User: A tryptophan in a loop stands out at this site on a bacterial DUF3850 domain-containing protein. How do substitutions in a 91-residue minibinder change its fit there?

Target: MVHELKIWPEYFDAVEAGLKTFEIRQDDRGYKSGDVLTLREYDPTEQAYTGRALCRRVTYTSTFAQRAGYVVMALGNIDRSRVNVRTEQTIP

Starting binder: SKELKQFAELLAQILVYLPGDPNSPRSKRLIKAAQNFEDNPKEAVEALKEYVKTMTKKEKKNYARYLEIDEDEVKDFFSNLVKQLEKLIKQ

Structure prediction before any mutation:
Amino acid sequence: MVHELKIWPEYFDAVEAGLKTFEIRQDDRGYKSGDVLTLREYDPTEQAYTGRALCRRVTYTSTFAQRAGYVVMALGNIDRSRVNVRTEQTIP
Amino acid sequence: SKELKQFAELLAQILVYLPGDPNSPRSKRLIKAAQNFEDNPKEAVEALKEYVKTMTKKEKKNYARYLEIDEDEVKDFFSNLVKQLEKLIKQ
């Protein structure tokens, strides 16, 4: 599945640089490992999309925040279309 | 356990990158403590508690916006996650 999400410019920059490798969102869409996130840069000061976007693949999901109604997702590059090392990335 | 380490590291990452300052002394302590969770889980819990206790008003606004919760719910949201971690360590 593909999910479109807003992301603030400073976090967009961090994802683009590979520094922010996760997302946390309300678990309202059934996010799953293998899904794609389209992260659309949204400037909250201008209340507008900037026109930049990134795609990332969900490499695993963590359910520890599930009791609070949240899911945390590890992000990987979209060009990893082959069988991923998701098992190695989730718990060693 | 592996799951507890992953939980601690996840909380630390969420706190420092959602409107935090990852280069601050607060953030560096938290990240280091979470990375060393298996050797010192008590220090990881204490670093998490201190980070949540010392959240600024600006940080709470940014967390609230990102999580889509009320600003006055932010400390409870994170405190409950830290308490869950602490309870699991004591088992």

Reply: All structures and binding effects here come from computation, not measurement. Besides that tryptophan, W8, the target offers aromatic side chains such as Y11, F22, F64 and Y70. Each design is compared with the baseline, the best one so far.

User: What does E9L/L18N do?

Reply: It is predicted to diminish binding. Binder E9, in helix 1, has no steady contact, while loop residue L18 grazes target Y11, K20 and I24. The variant has no reliable pose, so the cause is unclear.

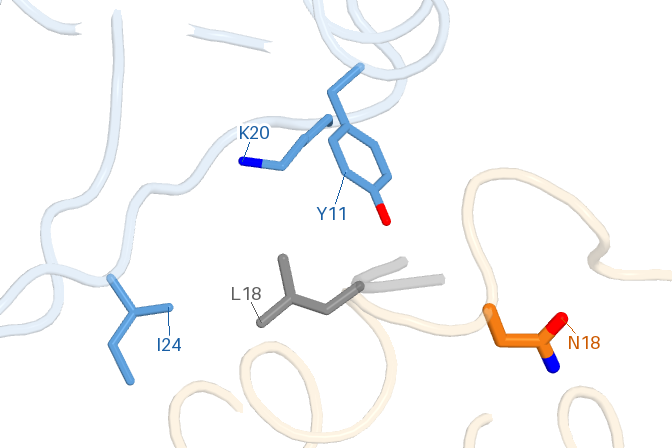
L18N overlaid on the earlier pose near target Y11, K20 and I24, with the old side chain gray, the new one orange and target residues blue. Only one of the repeated predictions is pictured each time, with dashes for its possible hydrogen bonds; the text goes by what most predictions agree on, which may be fewer bonds.

User: And E3H/Q84E?

Reply: The modelled interaction is about unchanged, though the pose is uncertain. Binder E3 has no lasting contact and Q84, in helix 5, only brushes target F64, so there may be little to lose. The baseline stays.

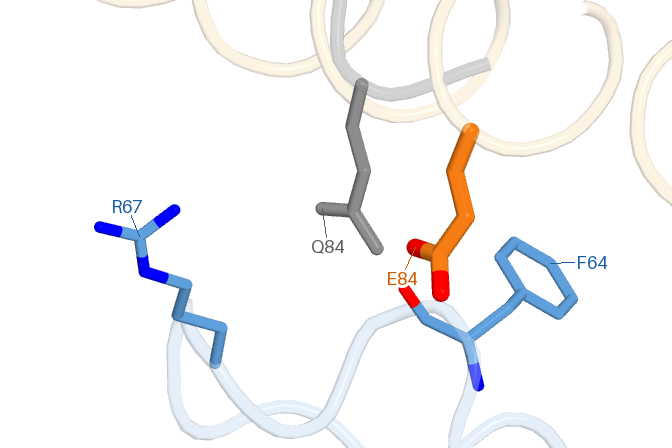
Q84E with target F64 and R67.

User: What about F7L/F77W?

Reply: This is expected to hurt. Binder F7 rests on target F64, and F77 on target A68 and Y70. Shrinking one side chain while enlarging the other may spoil the fit, but no dependable pose shows how.

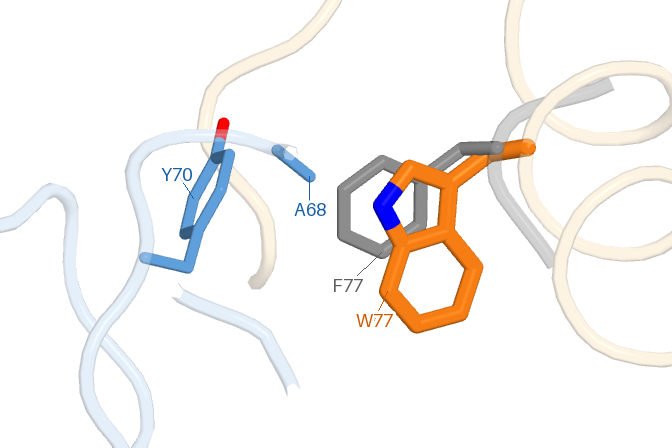
F77W overlaid on the earlier pose, with target A68 and Y70.

User: How does Q6L/L18I fare?

Reply: The modelled interaction gets weaker. Binder Q6 lies against target Y60, and leucine removes its polar tip, while isoleucine moves the branch at position 18 nearer the backbone. With the pose unresolved, neither can be blamed.

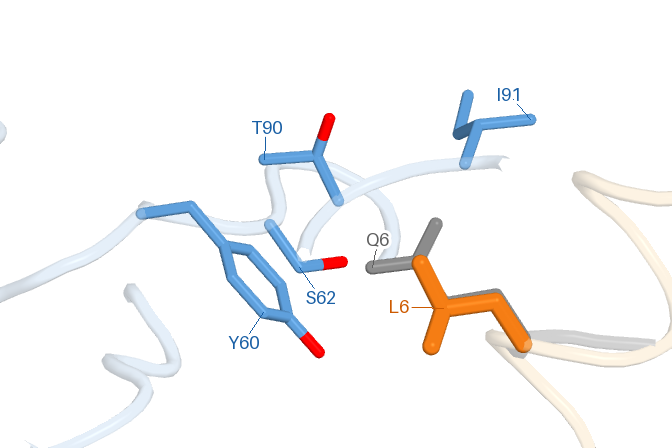
Q6L overlaid on the earlier pose, with target Y60, S62, T90 and I91.

User: What happens with E9L/L10G/Q13N/Q84E?

Reply: Together they are predicted to boost binding, and become the baseline. Binder Q13 merely rests on target F22, whereas the shorter N13 hydrogen-bonds to the backbone of target L19, T21 and F22, and to the T21 side chain. Binder L9 gains packing on F22, G10 gives up leucine's contact with target V72, and E84 has no steady partner. Removing bulk may let helix 1 approach the target backbone, though no substitution is isolated.

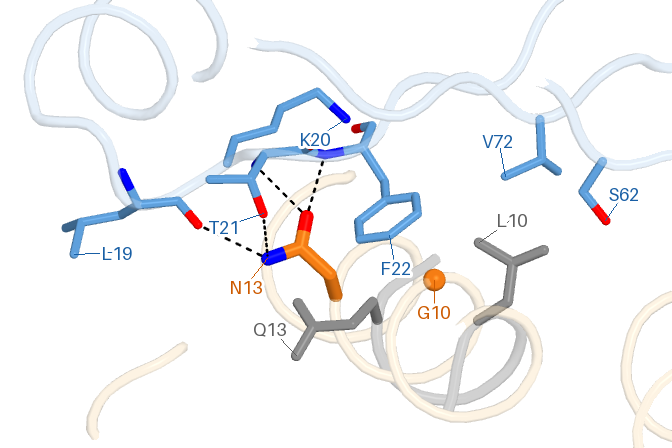
Q13N and L10G with target L19, K20, T21, F22, S62 and V72.

User: From there, what does I14L/R65I do?

Reply: It is expected to hurt badly. Binder I14 sits against target F22, I24 and V72, and R65, in helix 4, lies on target W8. Isoleucine lacks arginine's reach and charge, both suited to an aromatic ring, but without a trustworthy pose that explanation is tentative.

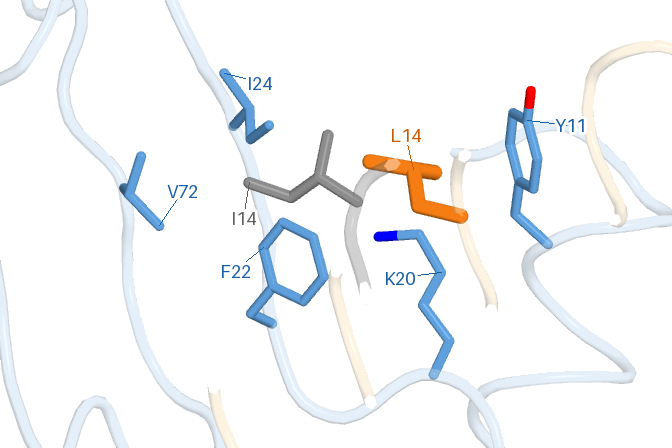
I14L with target Y11, K20, F22, I24 and V72.

User: And E3N/L11K/Y17K/P19Q?

Reply: The modelled interaction gets much weaker, with no clear pose. Binder Y17 covers target L19 and K20, while E3, L11 and P19 touch little or nothing. Placing lysine beside target K20 could cause repulsion, and losing proline could loosen the binder's loop.

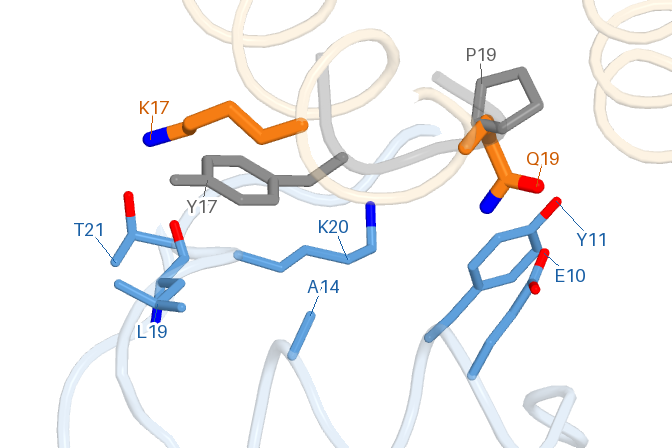
Y17K and P19Q overlaid on the earlier pose, with target residues including Y11, L19 and K20.

User: What about Q6A/Y66F?

Reply: Binding is predicted to diminish sharply. Binder Y66 packs against target W8, Y11 and E23, and hydrogen-bonds to E23 and R25. Phenylalanine keeps the ring but lacks the hydroxyl, which may matter. However, alanine also trims the side chain facing target Y60, and the new pose is uncertain.

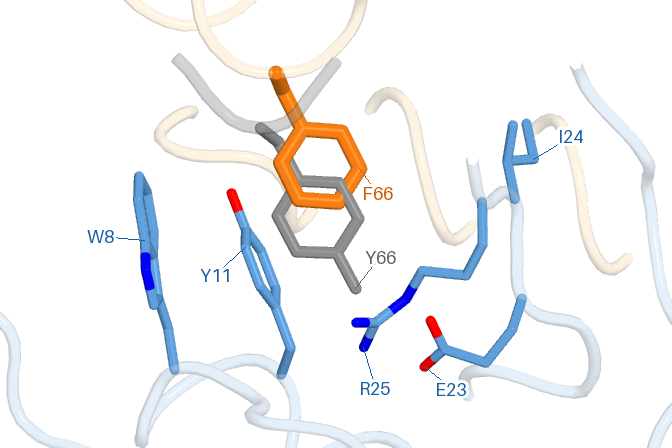
Y66F with target W8, Y11, E23, I24 and R25.

User: How does F7W/R65Y fare?

Reply: It is expected to hurt greatly. Binder F7 and R65 meet target F64 and W8, respectively. Aromatic partners evidently do not guarantee that bulkier rings will fit, although no reliable pose reveals what goes amiss.

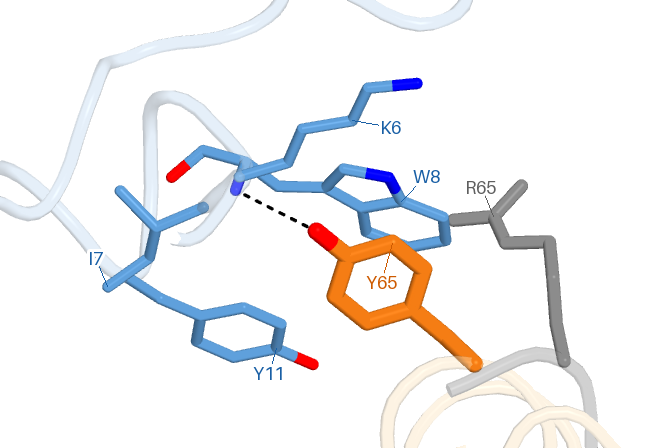
R65Y with target K6, I7, W8 and Y11.

User: And L9E/N13S/Y66E/E68K?

Reply: The modelled interaction gets far weaker and the pose becomes unclear. Binder L9 loses its greasy side chain beside target F22, serine may not reach N13's backbone partners, and E66 could repel target E23. Binder E68 only skims target Q26 and Y70, so its part is harder to judge.

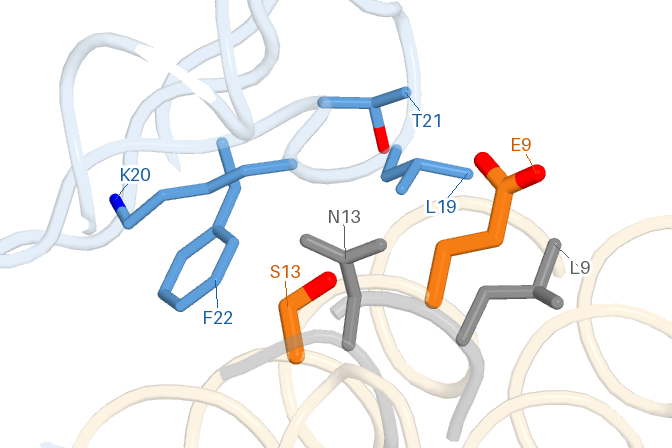
N13S and L9E with target L19, K20, T21 and F22.

User: What does G10I/N13Y/I14V/R65L do?

Reply: It is predicted to diminish binding severely, leaving no dependable pose. Isoleucine and tyrosine may crowd the binder's approach to target F22, and tyrosine lacks N13's amide. Valine offers less bulk toward target I24 and V72, while leucine removes the charge beside target W8.

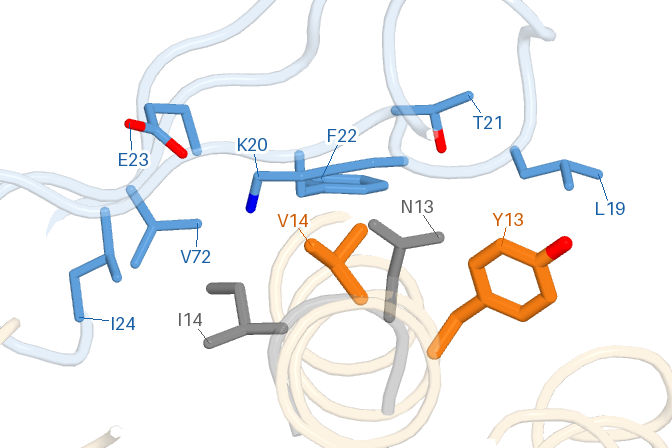
N13Y and I14V overlaid on the earlier pose, with target residues including T21, F22, I24 and V72.

User: What about I14M/Y17F/R65E/L81E?

Reply: Expect this to hurt considerably. Binder L81 lies against target F64 and A65, a poor setting for a charge, and R65E reverses the charge at target W8. The substitutions facing target F22 and L19 are milder, but no settled pose separates their effects.

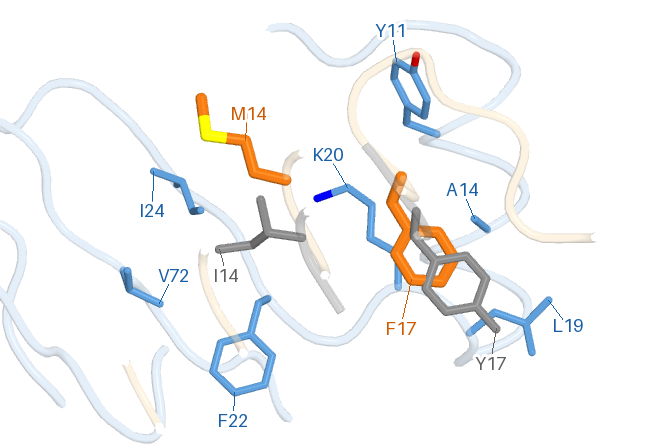
Y17F and I14M with target residues including L19, K20, F22, I24 and V72.

User: And F77L/K83G?

Reply: The modelled interaction gets stronger, making this the baseline. Binder F77 touches target I24 and Y70, while L77 keeps only Y70; position 83 has no steady contact either way. Binder L67 loses its packing and backbone hydrogen bond with Y70, but binder F7 gains target S62, I14 gains target E23, and E84 forms a salt bridge with target R67. The smaller side chain may let the binder settle differently, though glycine could contribute.

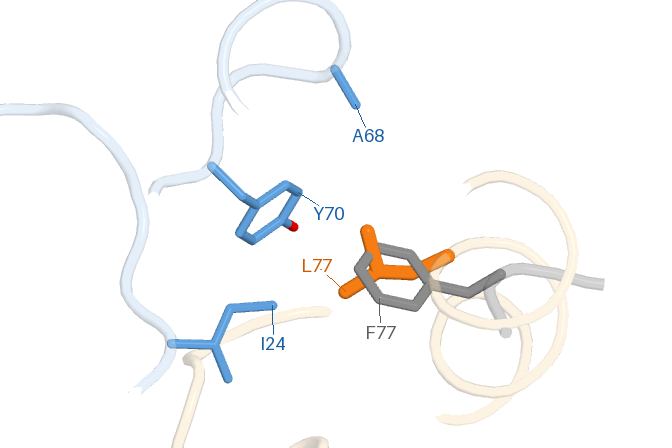
F77L with target I24, A68 and Y70.

User: How does Q6F/Y66S fare?

Reply: It is predicted to diminish binding steeply. Serine cannot fill binder Y66's place against target W8 and Y11, and probably cannot reach E23 and R25. Phenylalanine's effect beside target Y60 is unknown, since the pose is unreliable.

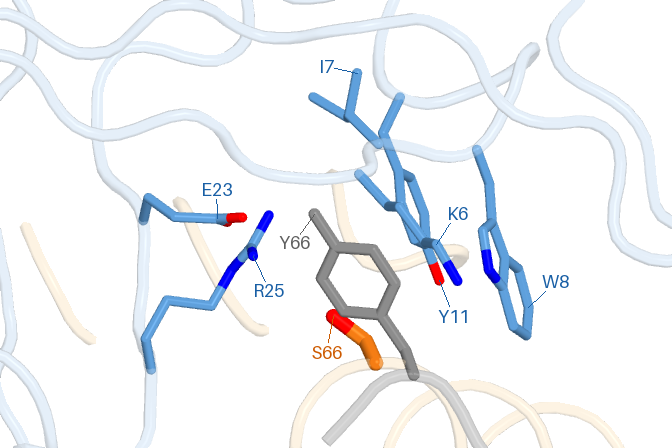
Y66S overlaid on the earlier pose, with target residues including W8, Y11, E23 and R25.

User: What happens with N13L/L88Y?

Reply: This is expected to hurt. Binder L13 still touches target F22 but loses the hydrogen bonds to the backbone of L19, T21 and F22, and binder L9 loses F22 too. Position 88 meets target F64 before and after. The missing amide is the likelier cause, as leucine is similar in size but nonpolar.

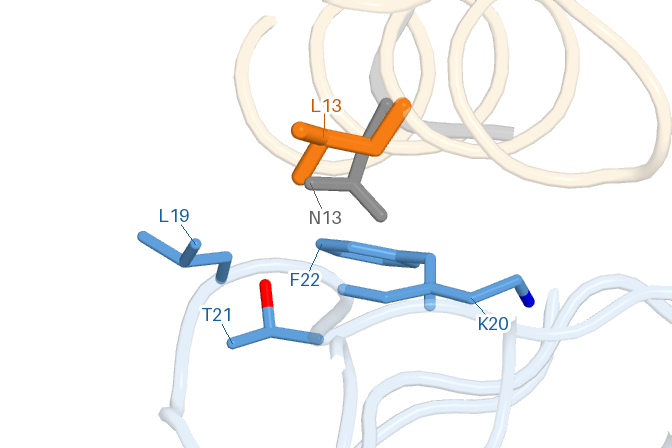
N13L with target L19, K20, T21 and F22.

User: And E3L/P19V/Y63S/Y66S?

Reply: The modelled interaction gets much weaker, without a clear pose. Binder E3 now rests on target F64, while P19 and Y63 only graze target Y11 and I24. Losing binder Y66's ring and hydrogen bonds is again a plausible cause, though not an isolated one.

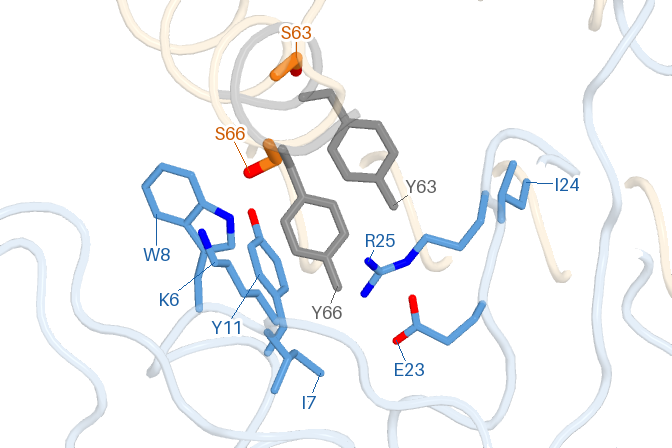
Y66S and Y63S with target residues including W8, Y11, E23, I24 and R25.

User: What does I14L/L18N do?

Reply: It is predicted to boost binding greatly and becomes the baseline. Binder L14 keeps isoleucine's contacts with target F22, E23, I24 and V72. Where L18 only brushes target Y11, N18 hydrogen-bonds to it, and binder P19 gains target E10. Some packing is lost, including binder L9 on F22. Each substitution appears in an earlier design predicted to be weaker, so accompanying substitutions or the changed baseline probably matter.

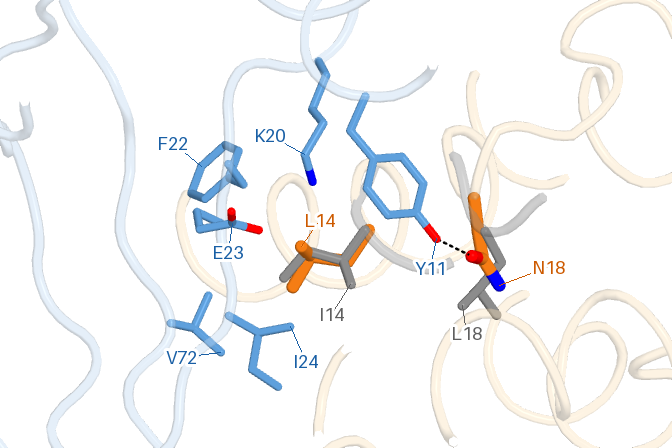
I14L and L18N with target Y11, K20, F22, E23, I24 and V72.

User: What about R65W/L77F?

Reply: This is expected to hurt a great deal. Binder W65 still meets target W8. Binder F77 regains target I24, and L67 recovers its backbone hydrogen bond to target Y70. However, binder E3 loses target F64, and F7 loses target S62 and V72, suggesting that gains here come at helix 1's expense.

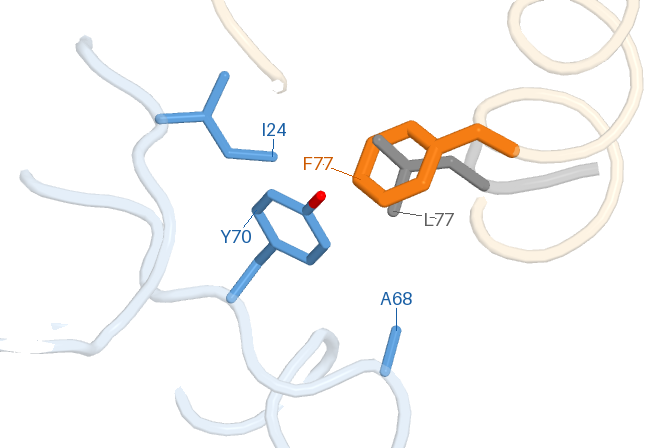
L77F with target I24, A68 and Y70.

User: And N62K/L77F?

Reply: The modelled interaction gets far weaker, even though binder K62 forms a salt bridge with target E10, where N62 only skims W8 and Y11. Binder F77 again reaches target I24, while E3 and L4 lose target F64 and F7 loses V72. The repeated pattern points toward phenylalanine at 77, though it is never changed alone.

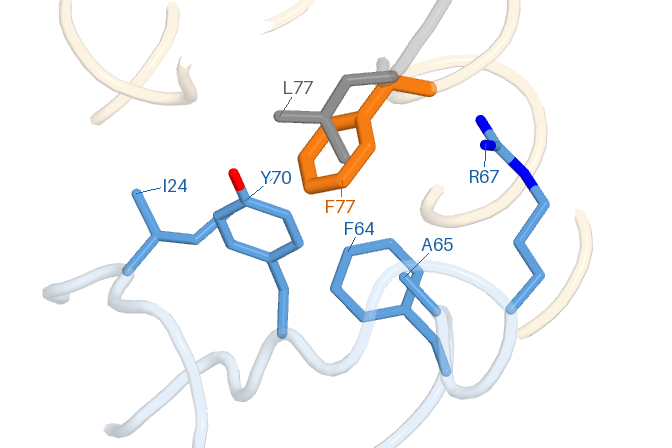
L77F with target I24, F64, A65, R67 and Y70.

User: Which design comes out best?

Reply: The one carrying E9L/L10G/Q13N/I14L/L18N/F77L/K83G/Q84E. It is predicted to bind far better than the start, with a confidently modelled interface.

Final binder: SKELKQFALGLANLLVYNPGDPNSPRSKRLIKAAQNFEDNPKEAVEALKEYVKTMTKKEKKNYARYLEIDEDEVKDLFSNLVGELEKLIKQ

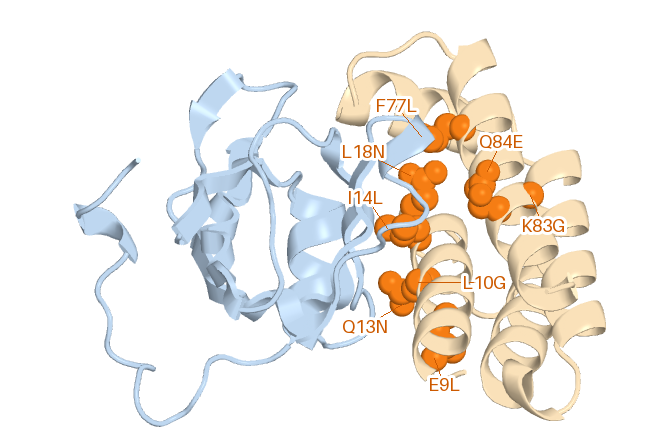
The final complex, with the target pale blue, the binder pale orange and side chains that differ from the start as orange spheres.

User: What does this target want from a binder?

Reply: The predictions favor nonpolar packing combined with well-placed hydrogen bonds. In the binder's helix 1, that means F7 against target S62, F64 and V72, little bulk at 10, asparagine at 13 for the backbone of target L19, T21 and F22, and leucine at 14 against target F22, I24 and V72. In the following loop, Y17 covers target L19 and K20, and N18 hydrogen-bonds to target Y11.

In helix 4, they favor arginine at 65 against target W8, and tyrosine at 66, which packs on W8 and Y11 and hydrogen-bonds to E23 and R25. In helix 5, leucines at 77, 81 and 88 suit target Y70, A65 and F64, respectively.

They argue against replacing binder N13, R65 or Y66, putting a large ring at 77, or gaining a salt bridge while losing helix 1 packing. Because substitutions always come in groups, each preference remains an inference.